Fitting a nanobody to a helical face of a Clp protease subunit

How can one protein surface suit oily, basic and acidic side chains at once? That is the problem posed by this site on the ATP-dependent Clp protease ATP-binding subunit from Gammaproteobacteria, whose helices place leucines and isoleucines near lysine, histidines and carboxylates.

The target, possibly a single domain of the protein, is: MKTVLIIKGLRQKYEAHHDVRYTNKAIQAAVDLSVKYITDRHLPDKAIDVIDEAGAKTRLIAPSKRKKTINVSDIESVVAKIARIPEKNGF

The starting nanobody is: QVQLQESGGGLVQAGGSLRLSCAASGSISTADFTGWYRQAPGKLRELVAAILDNGRTAYADSVKGRFTISRDNAKNTVYLQMNSLKAEDTAVYYCNALYFLRGRFTWYWGQGTQVTVSS

The two are predicted to dock like this:
């Protein structure tokens, strides 16, 4: 499975959109932790969604912060939130 | 809104070939990611091939050398060429695509097309 390579190919899109940088370790963590803890979704989607969510969270911070690096701890926070909060499907 | 429609599935004998199409409709740019997945009865859906907007491709080990993903931007269509088909390739094949639209990344899924490989 080459999910890390897929995510690395999309990384620049997310960096440009969220005005952030992702460390290589953060990318790997999104794959590894989503496999381990997010069991109701598929690769590569769940890892990509973790990356998107981690970047999106920086936009909730004051507008003056544009040079934010997303590291492993940011990924861990996002995965912990997703894994602890049950998802409901629409009816 | 974007809609994805798979086509090209059917019944084929082992060793044969099929070409699946994933046609995107709507006023859209090239998808950032398009993936082909398959799901056999009683199994989890698995990614078999992917293509990015920059043309990079990736394949599951089980299909490398037999399947080729490609894109025709003029037709907004992504293809999966499946050669040397085996009975284990029997599954419903789905495409999905990731688009950046209206400031958001949004996933779209097709409805699936059945591929049946007879021995």
């Amino acid at each position: 499975m080459k999910t890390v390579l897929i995510i690395k190919g999309l990384r620049q899109k997310y960096e440009a959109h969220h005005d952030v940088r992702y460390t290589n370790k953060a990318i790997q963590a999104a794959v590894d932790l989503s496999v381990k803890y997010i069991t109701d979704r598929h690769l590569p989607d769940k890892a990509i969604d973790v990356i998107d969510e981690a970047g999106a969270k920086t936009r909730l911070i004051a507008p003056s912060k544009r040079k934010k690096t997303i590291n492993v701890s940011d990924i861990e926070s996002v995965v912990a939130k997703i894994a602890r909060i049950p998802e409901k499907n629409g009816f | 809104q974007v809609q994805l429609q798979e086509s090209g599935g059917g019944l084929v004998q082992a060793g044969g070939s099929l070409r699946l199409s994933c046609a995107a409709s709507g006023s859209i740019s090239t998808a950032d990611f398009t993936g082909w997945y398959r799901q056999a009865p009683g199994k989890l859906r698995e990614l078999v091939a992917a293509i990015l907007d920059n043309g990079r491709t990736a394949y599951a080990d089980s299909v490398k050398g037999r399947f080729t993903i490609s894109r025709d931007n003029a037709k907004n269509t992504v293809y999966l060429q499946m050669n040397s088909l085996k009975a284990e390739d029997t599954a419903v094949y789905y495409c999905n695509a990731l688009y950046f639209l209206r400031g958001r990344f949004t996933w779209y899924w097709g409805q699936g097309t059945q591929v049946t490989v007879s021995s």

Numbering runs sequentially along each chain, without an antibody scheme. Every structure and outcome here is a computer prediction, and none is a laboratory measurement.

What happens on changing leucine 98 to isoleucine in the binder's CDR3, where it grazes the target's Leu10, Tyr14 and Ile48? Computed binding drops sharply, and the mutant cannot be placed reliably. Branching nearer the backbone may distort the loop, though such light contacts do not explain the loss.

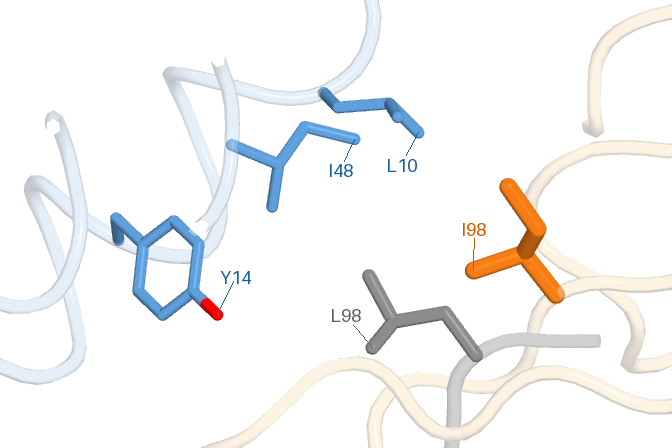
Leucine 98 to isoleucine near the target's Leu10, Tyr14 and Ile48, with the old side chain gray, the new one orange and target residues blue. Dashes in these pictures mark polar contacts in a single prediction; a bond that most other predictions lack is treated as absent in the text.

What about aspartate 32 to tryptophan with tryptophan 107 to methionine? In CDR1, Asp32 forms a salt bridge with the target's Lys13; in CDR3, Trp107 covers the target's Asp45 and Ile48 and hydrogen-bonds to Asp49. The pair is expected to hurt. No dependable complex emerges, and either change could be responsible.

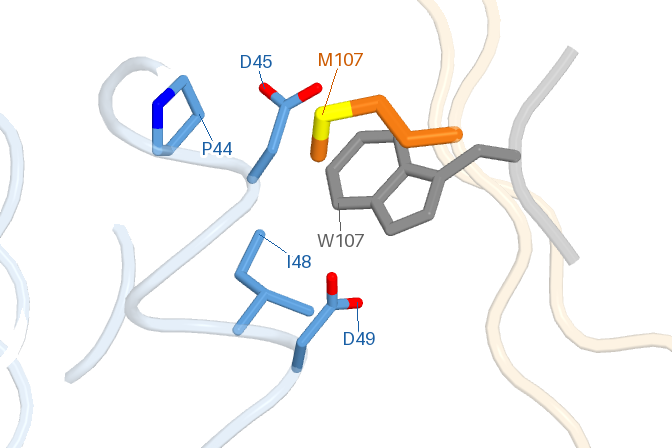
Tryptophan 107 to methionine beside the target's Asp45, Ile48 and Asp49.

How does tyrosine 59 to isoleucine fare alongside phenylalanine 105 to arginine? Tyr59 in CDR2 brushes the target's Lys2, while Phe105 in CDR3 rests against Lys13, Tyr14 and His17. This is a poorer predicted binder, with an uncertain position on the target. Arginine near Lys13 could be repelled, but the changes are not tested separately.

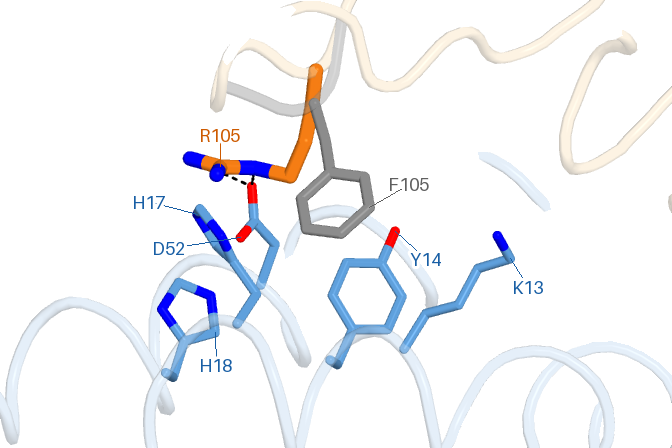
Phenylalanine 105 to arginine near the target's Lys13, Tyr14 and His17.

Suppose the changes are asparagine 96 to tryptophan and tryptophan 107 to valine? Both CDR3 residues contact the target's Asp45, Asn96 through a hydrogen bond. The calculation strongly disfavors the mutant and finds no trustworthy arrangement. Lost polar contacts or crowding at position 96 may be the cause.

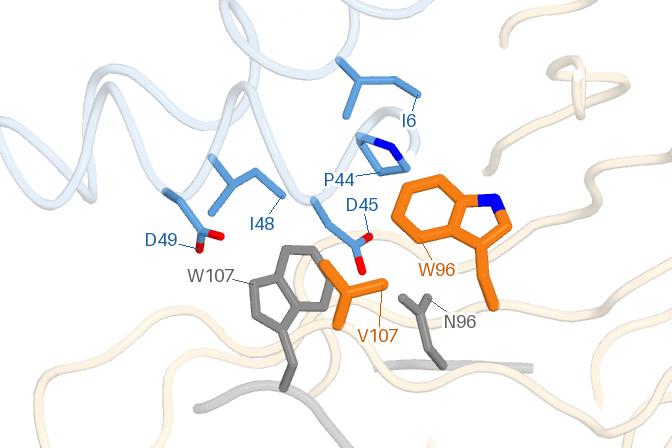
Asparagine 96 to tryptophan and tryptophan 107 to valine around the target's Pro44, Asp45 and Asp49.

What comes of glycine 103 to asparagine with tryptophan 107 to arginine? Gly103 in CDR3 skims the target's His17, and Trp107 lies over Asp45, Ile48 and Asp49. Computed binding is about level. Arg107 forms salt bridges with both aspartates, Asn103 makes only glancing contacts, and the binder's Asp32 loses its bridge to Lys13. Gains and losses may cancel, and the starting design stays.

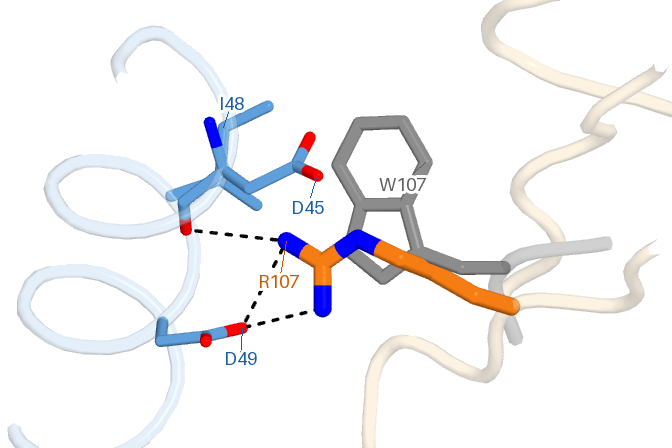
Tryptophan 107 to arginine beside the target's Asp45, Ile48 and Asp49.

What does phenylalanine 100 to serine do in CDR3, where the ring leans on the target's His17? Predicted binding hardly moves. Serine makes no lasting contact, suggesting that the ring contributes little in this design. The change is not kept.

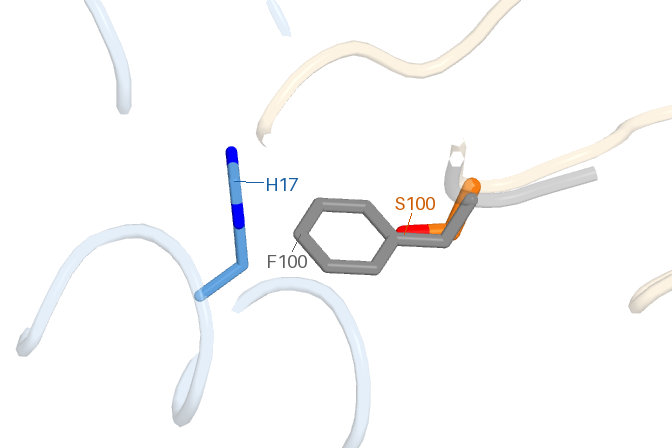
Phenylalanine 100 to serine near the target's His17.

And arginine 56 to methionine, at a CDR2 position that just reaches the target's Leu5? The mutant is predicted to bind more tightly and becomes the best design so far. Methionine settles against the target's Ile6, an oily neighbor that probably suits it better than it suits a charged group.

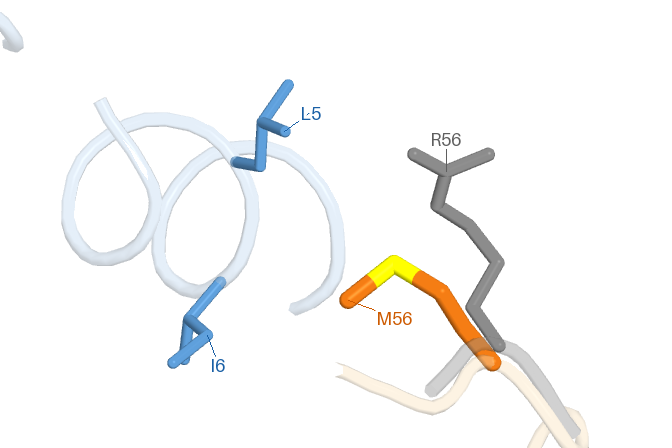
Arginine 56 to methionine beside the target's Leu5 and Ile6.

With Met56 in place, what follows from phenylalanine 105 to leucine, replacing the ring against the target's Lys13, Tyr14 and His17? Computed binding goes up, and the change is carried forward. Leucine meets the target's Tyr14 and Asp52, and its backbone hydrogen-bonds to Asp52. The smaller side chain seems to let the loop sit differently.

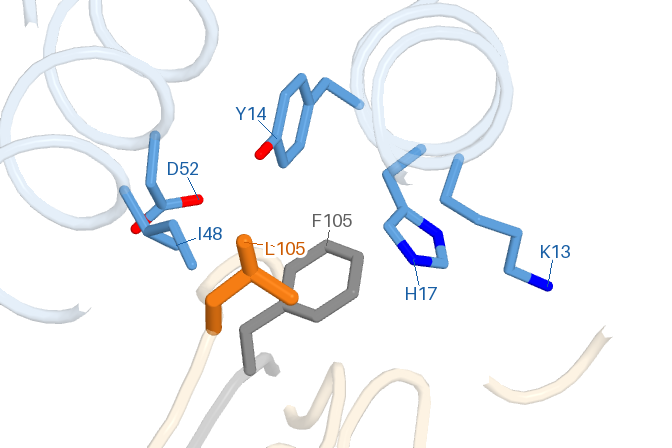
Phenylalanine 105 to leucine among the target's Lys13, Tyr14, His17 and Asp52.

How does the binder respond to aspartate 32 to leucine? The aspartate now pairs with the target's Lys13 and hydrogen-bonds to His17. Predicted binding is much weaker. Leucine only grazes Leu10 and Lys13, apparently giving up polar bonds without finding a snug fit in this design.

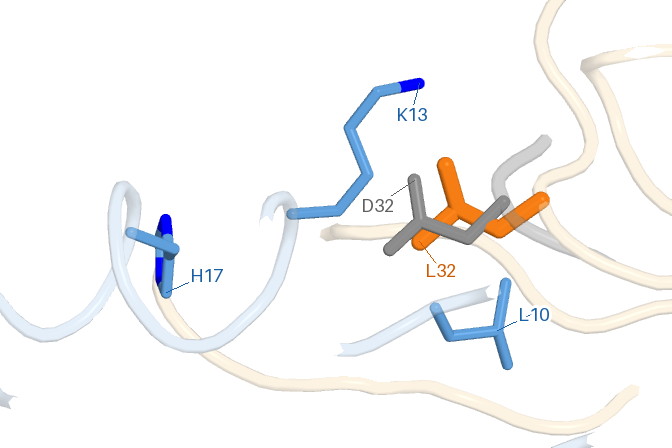
Aspartate 32 to leucine near the target's Leu10, Lys13 and His17.

What is the effect of methionine 56 to arginine, given that methionine here rests on the target's Leu5? The reversal is expected to hurt greatly. Arginine finds no stable partner, and the binder's Asp32 loses its salt bridge to Lys13. Again this patch appears to prefer a nonpolar side chain.

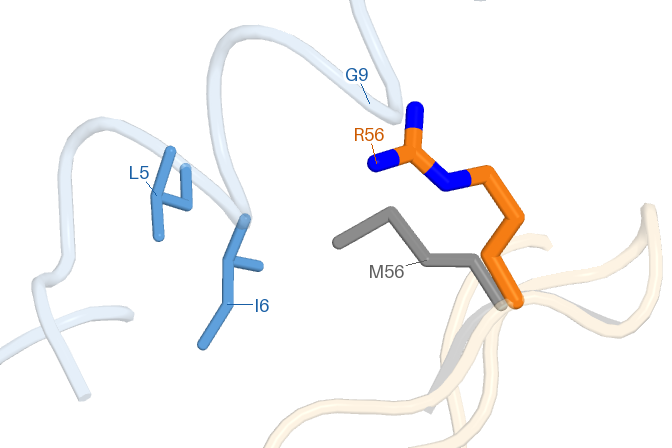
Methionine 56 to arginine near the target's Leu5, Ile6 and Gly9.

Where does glycine 103 to arginine lead, at a position lightly touching the target's His18 and Ala56? It gives a far poorer predicted binder. Arginine makes no consistent contact, and the binder's neighboring Arg104 slips off the target's Glu53. A long, charged side chain may unsettle this turn.

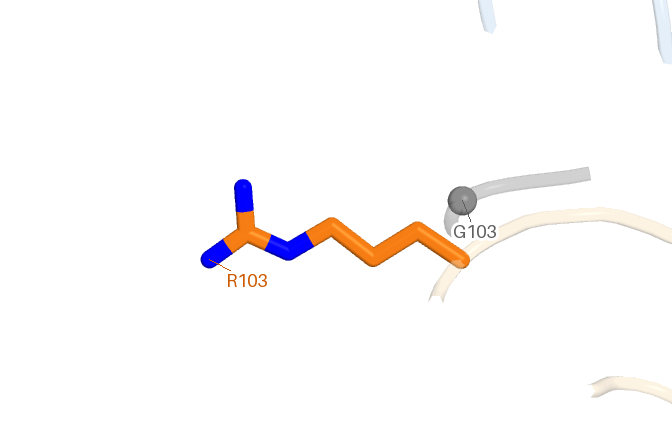
Glycine 103 to arginine, with no target residue close enough to be drawn.

What if aspartate 32 to leucine is combined with leucine 105 to glycine? Asp32 bonds to the target's Lys13 and His17, and Leu105 contacts Tyr14 and Asp52. The calculation favors the pair, which becomes the best design so far. Leu32 lies along Lys13, Gly105 keeps the backbone bond to Asp52, and the binder's Phe100 gains contact with Lys13 and Tyr14. Since Leu32 alone is strongly disfavored, glycine evidently alters the setting, perhaps by making room for Phe100. Glycine is not tested with Asp32.

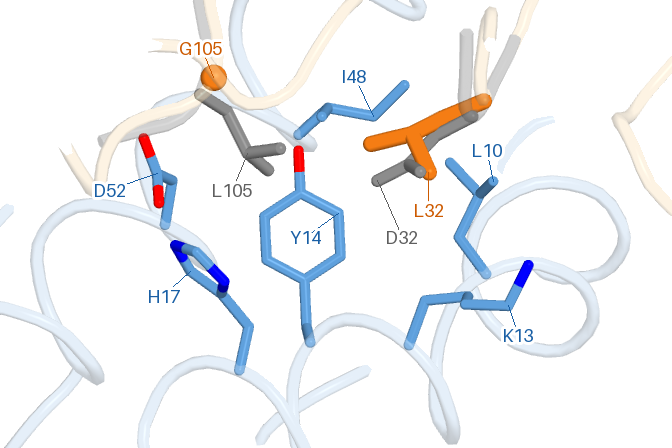
Aspartate 32 to leucine and leucine 105 to glycine around the target's Lys13, Tyr14, His17 and Asp52.

Does alanine 58 to valine matter, in CDR2 against the target's Ile6? The prediction is essentially unchanged, so alanine stays. Valine touches both Lys2 and Ile6, but the binder's Met56 loses Ile6, which looks like an even trade.

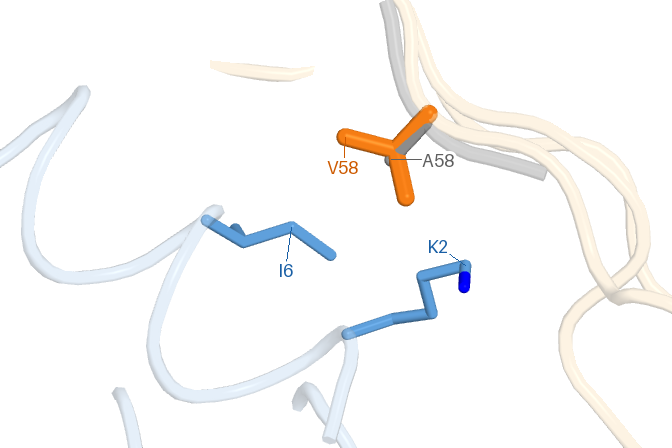
Alanine 58 to valine beside the target's Lys2 and Ile6.

What results from glycine 105 to phenylalanine, where the backbone bonds to the target's Asp52? Computed binding goes down. The ring returns to Lys13, Tyr14 and His17, while the binder's Phe100 loses Lys13 and Tyr14, and its Arg104 loses close contact with Asp52. The two rings seem to compete for one surface.

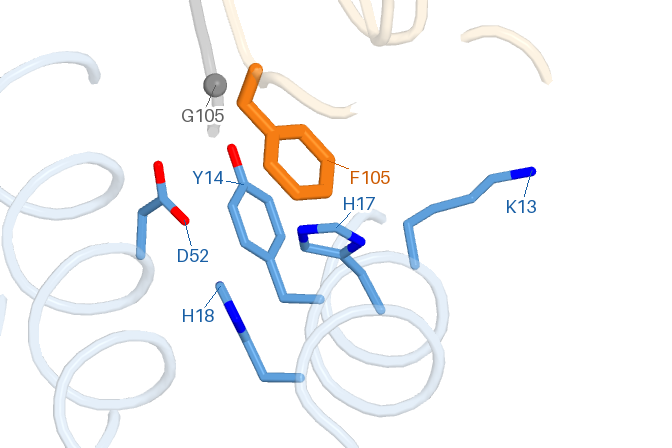
Glycine 105 to phenylalanine among the target's Lys13, Tyr14, His17 and Asp52.

How about phenylalanine 33 to tyrosine together with glycine 105 to phenylalanine? Phe33 in CDR1 sits against the target's Ile6 and Pro44, and Gly105 bonds to Asp52. The mutant is predicted to bind more weakly. Tyr33 keeps the same partners, while Phe105 again displaces Phe100 and is the likely cause, being disfavored on its own.

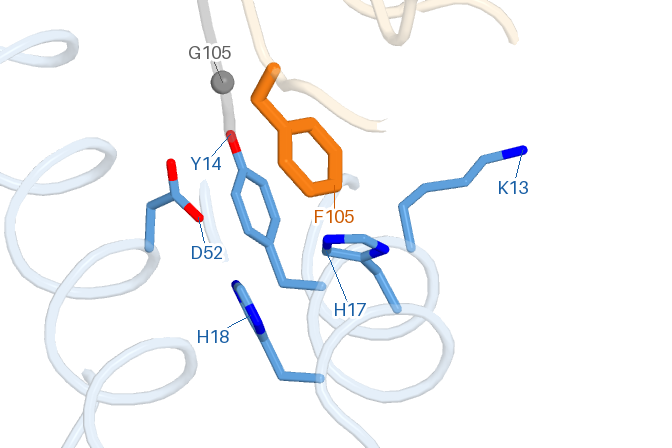
Glycine 105 to phenylalanine near the target's Lys13, Tyr14 and His17.

What does phenylalanine 33 to tyrosine do by itself, against the target's Ile6 and Pro44? The calculation shows no real preference, and phenylalanine is retained. Both contacts persist, so the hydroxyl seems to fit without adding much.

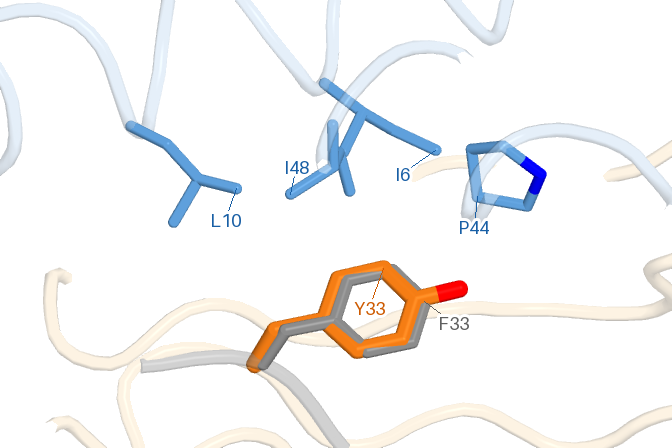
Phenylalanine 33 to tyrosine beside the target's Ile6 and Pro44.

What happens with phenylalanine 100 to leucine and arginine 104 to alanine? Phe100 spans the target's Lys13, Tyr14 and His17, while Arg104 in CDR3 touches Ala56 and forms salt bridges with Asp52 and Glu53. These changes are expected to hurt. Leucine no longer reaches Lys13, and alanine merely brushes Asp52. Lost charge pairing is a plausible reason, but the effects cannot be separated.

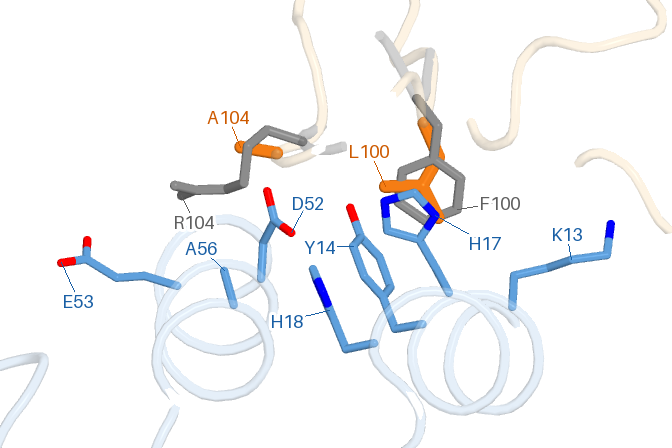
Phenylalanine 100 to leucine and arginine 104 to alanine near the target's Lys13, Tyr14, Asp52 and Glu53.

The best design overall carries Leu32, Met56 and Gly105. It is a far better predicted binder than the start, with a confidently modelled interface.

Its sequence is: QVQLQESGGGLVQAGGSLRLSCAASGSISTALFTGWYRQAPGKLRELVAAILDNGMTAYADSVKGRFTISRDNAKNTVYLQMNSLKAEDTAVYYCNALYFLRGRGTWYWGQGTQVTVSS

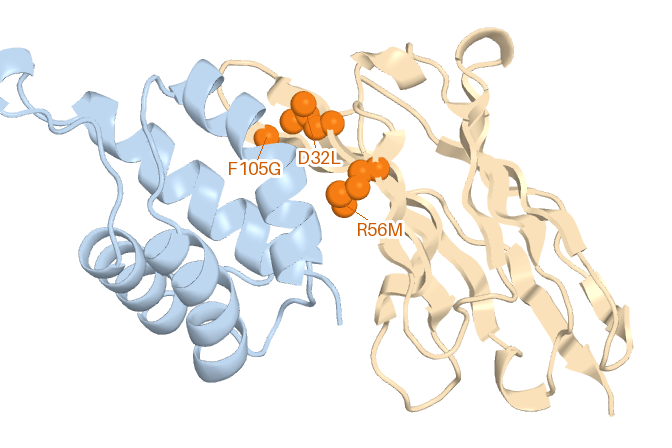
The final complex, with the target pale blue, the binder pale orange and side chains that differ from the start as orange spheres.

What, then, does this target want? The predictions favor nonpolar side chains around its Leu5, Ile6 and Pro44: methionine at binder position 56, phenylalanine or tyrosine at 33, and alanine or valine at 58. Over its Lys13, Tyr14 and His17, they favor Phe100 with glycine at 105, whose backbone bonds to Asp52. Leucine at 32 is favored only in company with that glycine.

The target's acidic residues are met in the model by hydrogen-bond donors and positive charge: the binder's Tyr37 and Asn96 at Asp45, Trp107 at Asp49, and Arg104 at Asp52 and Glu53. The binder's Asp53 pairs with Lys13. These contacts look worth preserving, although none is tested alone.

The predictions argue against isoleucine at binder position 98, arginine at 56 or 103, and phenylalanine at 105 competing with Phe100. They also caution that a change disfavored in one design can be part of a favored pair, so each is best judged with its neighbors.